Engineer: The target is the large ribosomal subunit protein uL24 from Verrucomicrobiota, or possibly one domain of it: MKKRGQKKCIVPLKKFPVKRGDEVIVISGSERGKKGKVLQVLREKSKVIVEGIRMMKKAVRPTQENPQGGIIEKEAPISISNVMIFSRWEERQKKKKSASTTEA

The starting binder is a nanobody, numbered sequentially along its chain: DVQLVESGGGLVQPGGSLRLSCAASGDISDIYAMGWYRQAPGKQRELVATITRTGADIYADSVKGRFTISRDNAKNTVYLQMNSLRPEDTAVYYCNAEAIRNVRSSYDYWGQGTLVTVSS

A model of the two together, with the target as the first chain:
Amino acid sequence: MKKRGQKKCIVPLKKFPVKRGDEVIVISGSERGKKGKVLQVLREKSKVIVEGIRMMKKAVRPTQENPQGGIIEKEAPISISNVMIFSRWEERQKKKKSASTTEA
Amino acid sequence: DVQLVESGGGLVQPGGSLRLSCAASGDISDIYAMGWYRQAPGKQRELVATITRTGADIYADSVKGRFTISRDNAKNTVYLQMNSLRPEDTAVYYCNAEAIRNVRSSYDYWGQGTLVTVSS
């Protein structure tokens, strides 16, 4: 039986406050589909730092504590609007029931 | 538009295995997650498993340990390996893909469904 009507629907995504320690999933941007824990929230920039997401290499100069120095990887900030609390994302997946359009 | 084509359904005995495939084509660049839902006769459609383009996955509790979702990014195809099948797994299985257009809206695409029957 052929499918009738629209195959897609537009669903507004709710933006929820995040805090340090929350597990989030990236839903937009180059890092979309990745999951991680919020390490830091940069409120004035509307950005978050998420463990393991958007890893950038940074050169570290030798110090007494780390006399060898070297290259480390460290998370760069991503837009807070690109993330969703992971448990909310899970609930949304479980609630998908039909092909109908849903607005939030 | 995105088109989803499911395959791999059929009749199988309890304890048996099937592998479902769902190939995505069309304007697929914004798809970030794909998954499987199922609907048994007289029941509402329910989540089976979802996987993101980078491999983060979730499963319904009823299928954990028996079903495995995976994806082949080169083929834009998601797979559902179903082992230890039970009669209650009998349903039409639908592929779903989710894309984000912008921060305030998303799209869901659905396949036509493939029937899985588990019966002695």
């Amino acid at each position: 039986m052929k499918k009738r009507g629209q195959k897609k629907c537009i669903v507004p995504l709710k933006k929820f406050p995040v805090k340090r320690g929350d597990e989030v999933i990236v839903i937009s941007g180059s890092e979309r589909g990745k999951k991680g824990k919020v390490l830091q929230v940069l409120r004035e920039k509307s950005k978050v730092i998420v463990e393991g997401i958007r890893m950038m290499k940074k050169a570290v100069r030798p110090t007494q504590e780390n006399p060898q120095g070297g290259i480390i990887e460290k998370e760069a900030p991503i837009s807070i609007s690109n993330v969703m609390i992971f448990s909310r994302w899970e609930e949304r997946q479980k609630k998908k029931k039909s092909a109908s359009t849903t607005e939030a | 538009d995105v088109q989803l084509v499911e395959s791999g359904g059929g009749l199988v005995q309890p304890g048996g295995s099937l592998r479902l495939s769902c190939a995505a084509s069309g304007d697929i660049s914004d798809i970030y997650a794909m998954g499987w839902y199922r609907q048994a006769p007289g029941k509402q459609r329910e989540l089976v498993a979802t996987i993101t383009r980078t491999g983060a996955d979730i499963y319904a509790d009823s299928v954990k340990g028996r079903f495995t979702i995976s994806r082949d990014n080169a083929k834009n195809t998601v797979y559902l390996q179903m082992n230890s099948l039970r009669p209650e797994d009998t349903a039409v299985y639908y592929c779903n893909a989710e894309a984000i257009r912008n921060v305030r809206s998303s799209y869901d695409y659905w396949g036509q469904g493939t029937l899985v029957t588990v019966s002695s």

Where does it sit?

Analyst: Across the target's I27, the stretch from R32 to K34, and a helix bearing F86, W89 and Q93, out to K96. All structures and outcomes here are computed, and none has been measured. Each step is compared with the reference, the best design so far.

Engineer: Say whether Y109I raises binding.

Analyst: It doesn't; predicted binding is flat. Neither side chain at this CDR3 position keeps hold of the target. Binder D30 gains a salt bridge to target R32, without evident benefit.

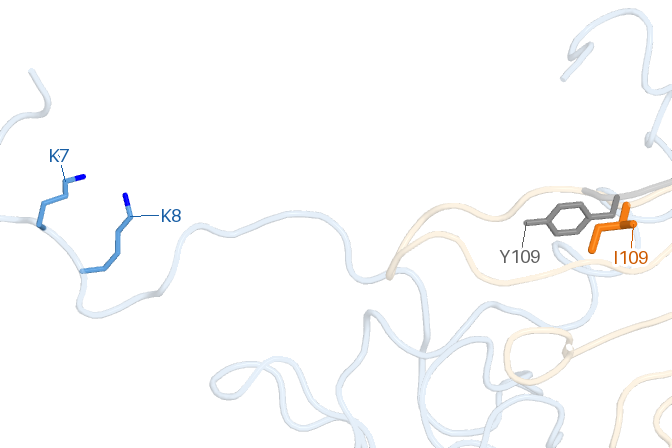
Y109I near target K7 and K8, with the old side chain gray, the new one orange and target residues blue. Only one of the repeated predictions is pictured each time, with dashes for its possible hydrogen bonds; the description keeps to bonds found in a majority of the models.

Engineer: Identify the impact of Y32F on binding strength.

Analyst: Predicted strength increases greatly, and this becomes the reference. In CDR1, tyrosine lies against target I27 and R32 and hydrogen-bonds to W89 and R92. Phenylalanine gives up those bonds, but the pose shifts and its ring also reaches I25, V26, G33 and W89. Losing the hydroxyl probably lets it settle into this largely nonpolar patch.

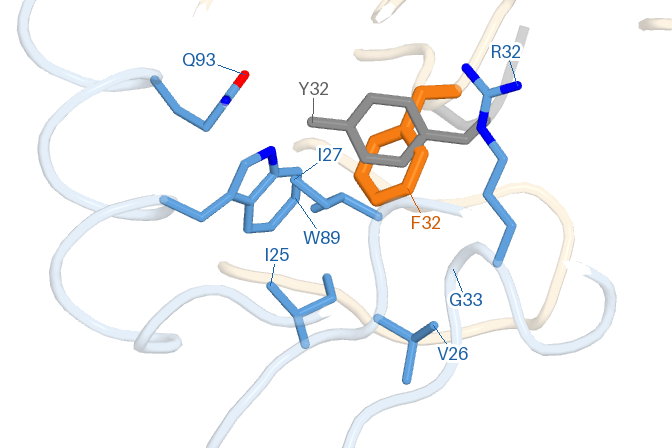
Y32F among target I25, I27, R32, G33 and W89.

Engineer: Tell me whether T50V improves affinity.

Analyst: No, computed affinity is steady. In CDR2, threonine touches target W89 and Q93, and the similarly sized valine keeps only W89. The hydroxyl seems dispensable, though T50 stays.

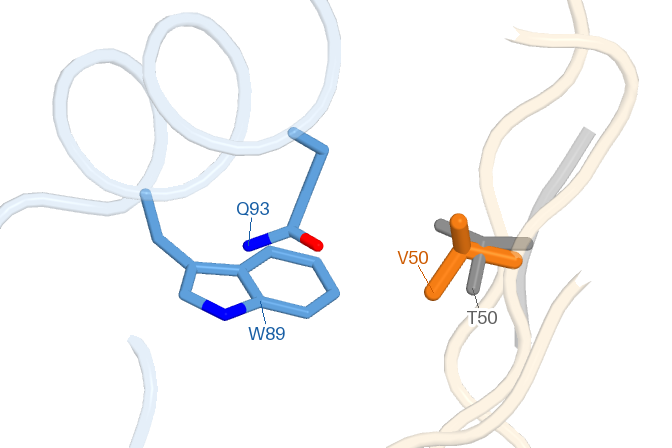
T50V beside target W89 and Q93.

Engineer: Pick the word for the A56V variant's binding: stronger or weaker?

Analyst: Stronger, by prediction, so A56V joins the reference. This CDR2 alanine only grazes target I25, G33 and K35, whereas valine rests against K34, K35 and F86. Its extra methyl groups plausibly fill space between the lysine stems and the ring, outweighing a lost hydrogen bond from binder T54 to the K34 backbone.

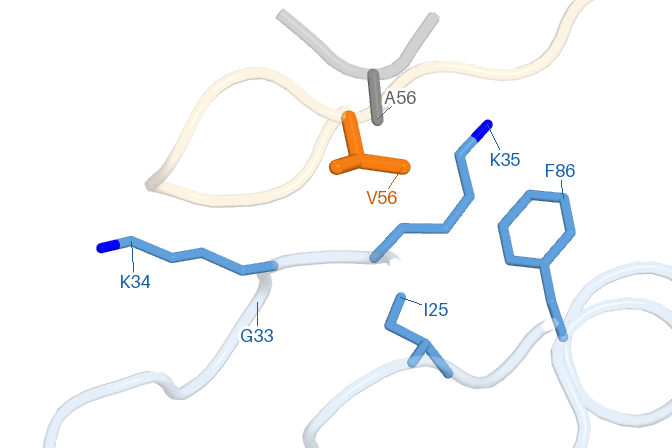
A56V with target K34, K35 and F86.

Engineer: How's binding affected by T54N/E98Y/D108Q?

Analyst: Very negatively, in the prediction. In the reference, CDR2's T54 hydrogen-bonds to the target G33 backbone. In CDR3, E98 and D108 form salt bridges with target K96, and E98 also hydrogen-bonds to W89 and Q93. The variant has no reliable pose, so its contacts are unknown. Removing both acids is a likely cause, but no substitution is isolated.

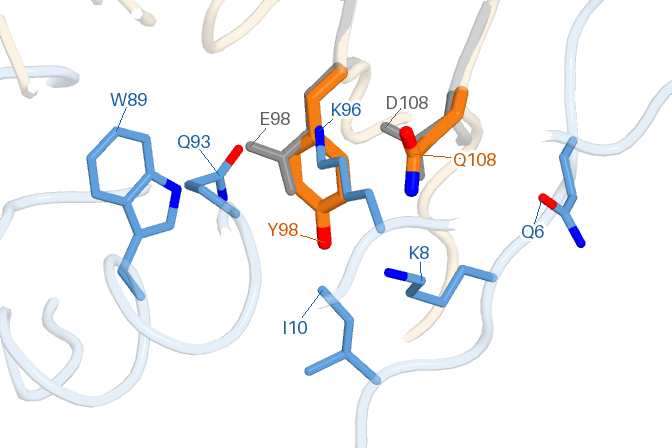
E98Y/D108Q laid onto the earlier pose, near target W89, Q93 and K96.

Engineer: Does T54N/I58D/Y107V raise binding?

Analyst: It doesn't; it lowers predicted binding sharply. The pose shifts, and N54 still touches target G33 and K34 but lacks threonine's hydrogen bond. CDR2's I58 covers target F86, W89, E90 and Q93; aspartate loses that packing and puts a negative charge near E90. In CDR3, valine loses tyrosine's contact with target K7. Charge repulsion is a plausible culprit, though T54N appears in both this drop and the previous one.

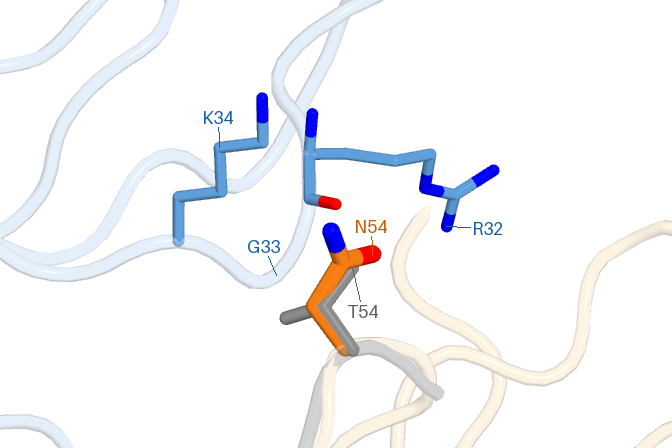
T54N beside target R32, G33 and K34.

Engineer: What is the impact of R101L?

Analyst: Modelled binding strength is unaffected. Neither residue at this CDR3 position engages the target consistently, which may be why the charge matters little.

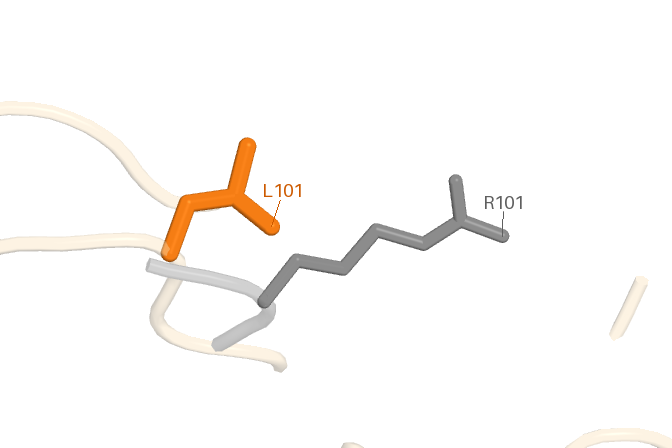
R101L, with no target residue close enough to draw.

Engineer: Does D30G/I100T/S106F improve affinity?

Analyst: No, predicted affinity holds steady, in a shifted pose. In CDR1, glycine loses D30's backbone hydrogen bond to target R32. In CDR3, threonine still bonds to R32 but loses I100's packing on I27, while F106 reaches I27, M84 and R92, where serine merely brushes K7. Gains and losses may cancel.

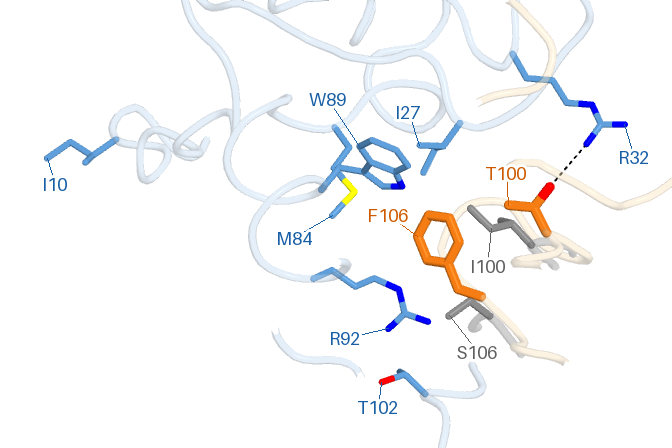
S106F and I100T with target I27, R32, M84, W89 and R92.

Engineer: D30S on its own: stronger or weaker?

Analyst: Neither; about equal as computed. The backbone hydrogen bond to target R32 fades to a glancing contact, which suggests it contributes little.

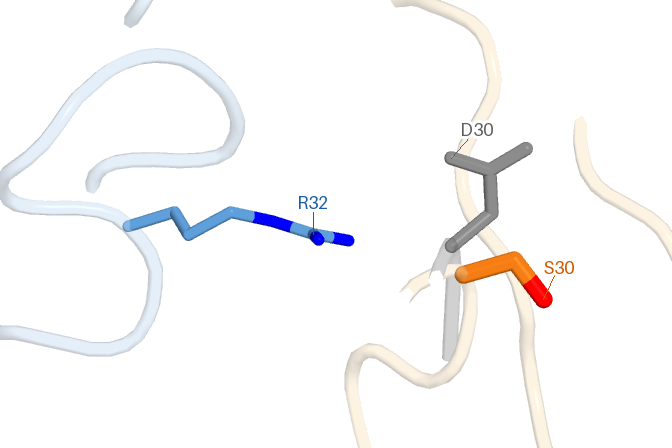
D30S beside target R32.

Engineer: How does T54G/A99I/V103L affect binding?

Analyst: Positively, by prediction, and all three enter the reference. In CDR3, V103 touches only target I27, while the longer leucine also reaches S81 and M84. Position 99 makes no lasting contact either way. G54 loses the hydrogen bond to target G33 and only skims R32 through K34, so that bond appears dispensable. Broader packing at 103 could explain the gain, but the credit belongs to the set.

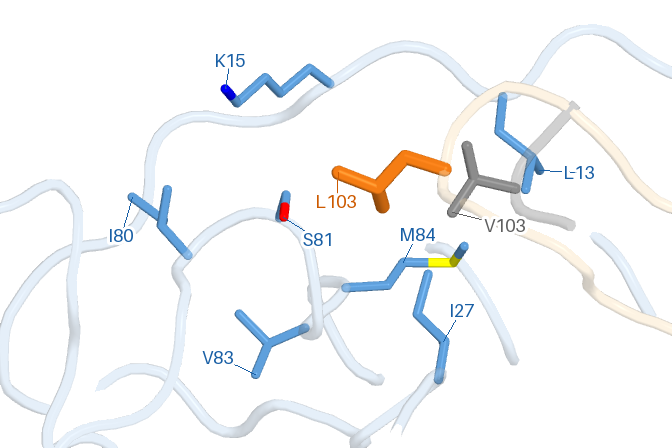
V103L near target I27, S81 and M84.

Engineer: Say whether D57T raises binding.

Analyst: It doesn't; modelled binding is level. This CDR2 position stays off the target with either residue, and binder T50 loses its contact with target W89 at no apparent cost.

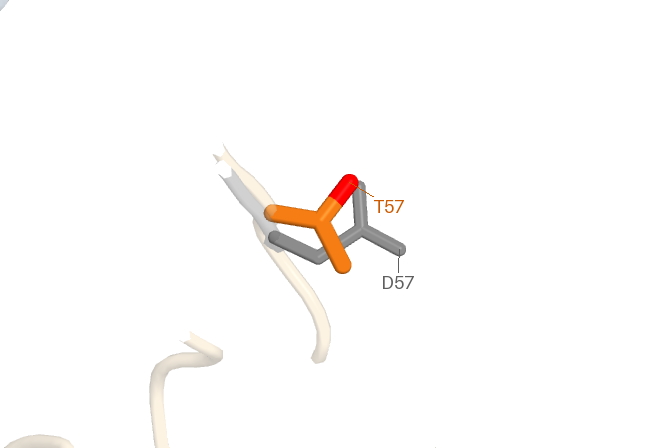
D57T, with no target residue within drawing range.

Engineer: Identify the effect of S106M.

Analyst: Predicted strength is unchanged. Methionine reaches target M84 and R92, where serine has no stable contact. But binder L103 loses M84 and T50 loses W89, so the packing may simply be redistributed.

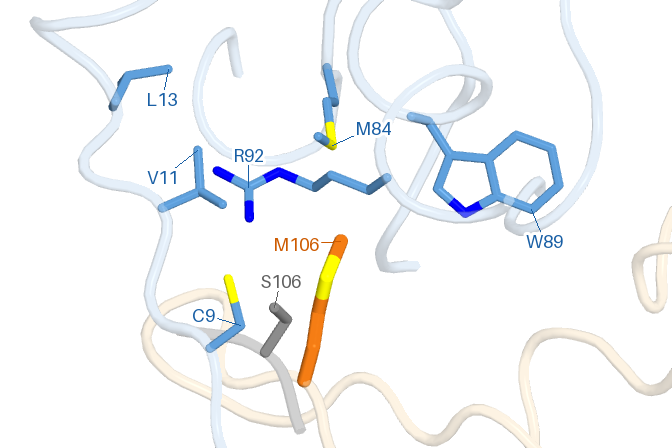
S106M with target M84, W89 and R92.

Engineer: Tell me whether L103R improves affinity.

Analyst: No, expected affinity is steady. Arginine keeps target I27 and S81, trades M84 for S28 and N82, and hydrogen-bonds to S81 and N82. Binder R104 and S106 also pair with the target backbone at L13 and V11. The contacts don't explain why these additions bring no gain.

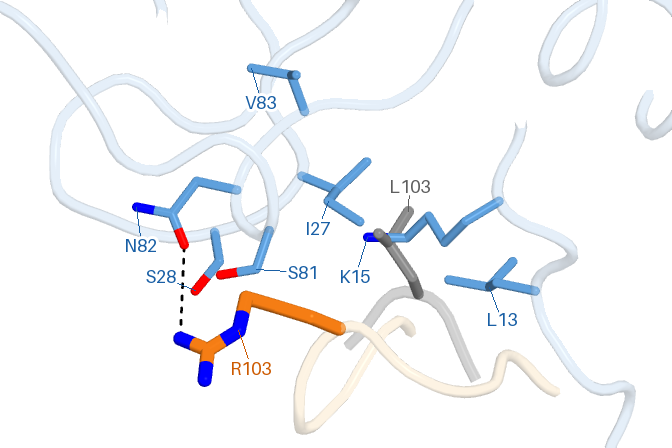
L103R with target I27, S28, S81 and N82.

Engineer: Is R53V/L103P/S105D stronger or weaker?

Analyst: Neither; the prediction is about equal. In CDR2, valine keeps R53's packing against target R32 without the like charge. The pose shifts, and P103 keeps I27, loses S81 and M84, and gains a backbone hydrogen bond to R92. CDR3 position 105 remains unengaged. Any relief from repulsion brings no net benefit.

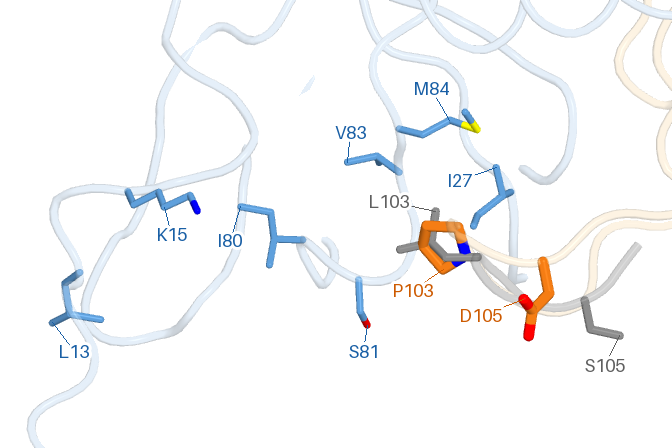
L103P/S105D near target I27, S81 and M84.

Engineer: How's binding affected by V56Y?

Analyst: Negatively, as modelled, so valine stays. The pose shifts, and tyrosine retains target K35 but loses K34 and F86. With alanine also poorer, this space seems to suit an intermediate size.

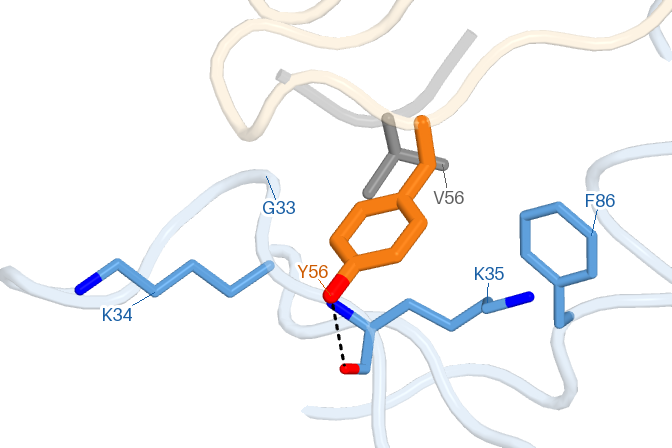
V56Y with target G33, K34, K35 and F86.

Engineer: Does D30Y raise binding?

Analyst: It doesn't; predicted binding is flat. D30 only brushes target R32 in this reference, and Y30 makes a backbone hydrogen bond to it. Binder E98 also gains a salt bridge with target R92. Position 30 looks tolerant of very different side chains.

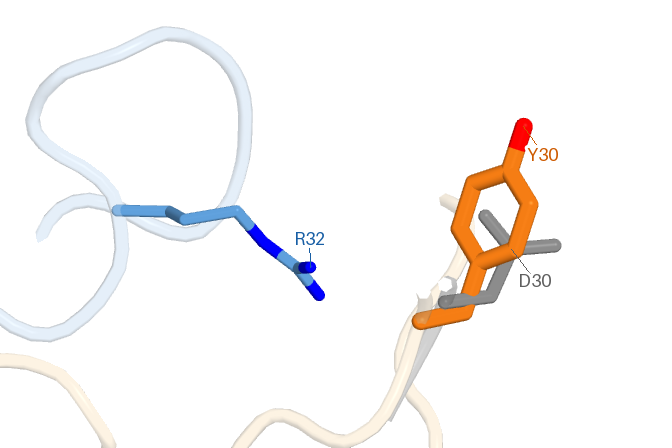
D30Y beside target R32.

Engineer: What is the impact of L103P alone?

Analyst: Computed strength is unaffected. Again the pose shifts, and proline keeps target I27 while exchanging S81 and M84 for a backbone hydrogen bond to R92. Leucine's extra reach therefore seems replaceable.

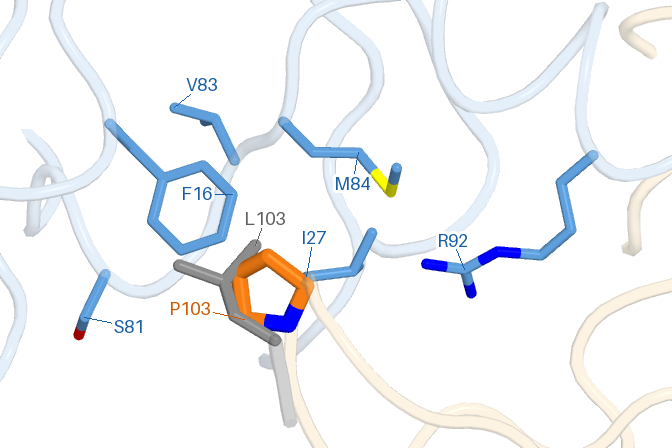
L103P, with the old binder laid onto the new pose, near target I27, S81, M84 and R92.

Engineer: Does S29V/R104K/Y109N improve affinity?

Analyst: No, predicted affinity is steady. In CDR1, valine loses S29's backbone hydrogen bond to target R32. Positions 104 and 109 start without regular contacts; K104 pairs backbone to backbone with target L13, and N109 grazes K8. Binder D1 gains a salt bridge to K8, while L103 loses target M84. These exchanges may offset one another.

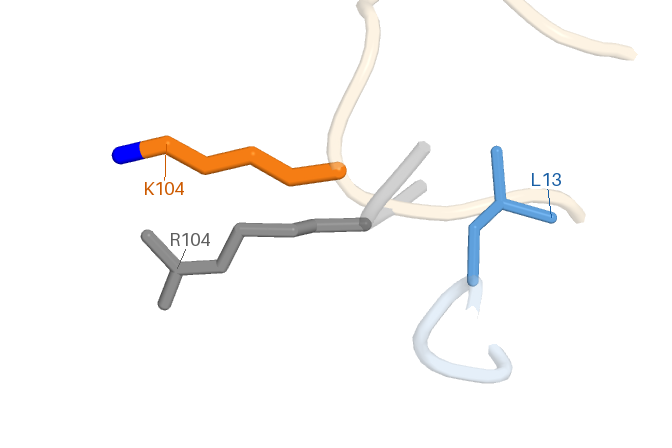
R104K beside target L13.

Engineer: Which design is best overall?

Analyst: The one carrying Y32F/T54G/A56V/A99I/V103L, predicted to bind far better than the start, with moderate confidence in its interface: DVQLVESGGGLVQPGGSLRLSCAASGDISDIFAMGWYRQAPGKQRELVATITRGGVDIYADSVKGRFTISRDNAKNTVYLQMNSLRPEDTAVYYCNAEIIRNLRSSYDYWGQGTLVTVSS

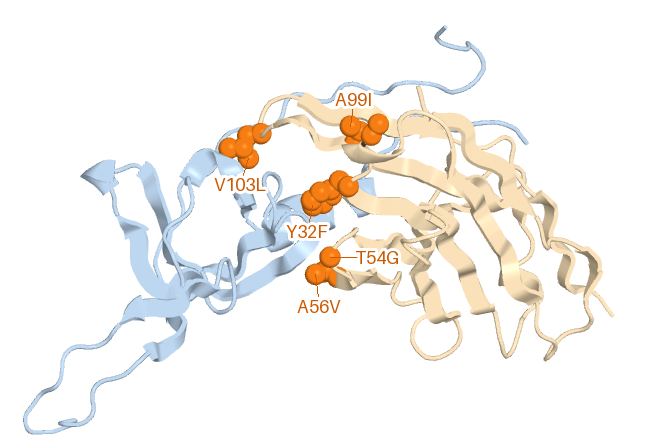
The final complex, with the target pale blue, the binder pale orange and side chains that differ from the start as orange spheres.

Engineer: What does this target want from a binder?

Analyst: The predictions favor well-fitted nonpolar side chains. The clearest cases are phenylalanine at binder position 32, against target I25, I27 and W89, and valine at 56, against K34, K35 and F86. Tyrosine is poorer at both.

They also favor keeping binder I58 over the target helix and the acids E98 and D108 beside target K96, although that evidence comes from combined substitutions. Framework Y37, L47 and W110 contact target Q93, K94 and K96 and were never varied. Binder position 103 touches target I27 with every residue tried, and leucine, arginine and proline fare alike. Glycine is accommodated at 54, while 30, 57, 101, 106 and 109 look tolerant.

The predictions argue against bulk at 56 and, less directly, against an acid at 58, asparagine at 54 and removing both acids that face target K96.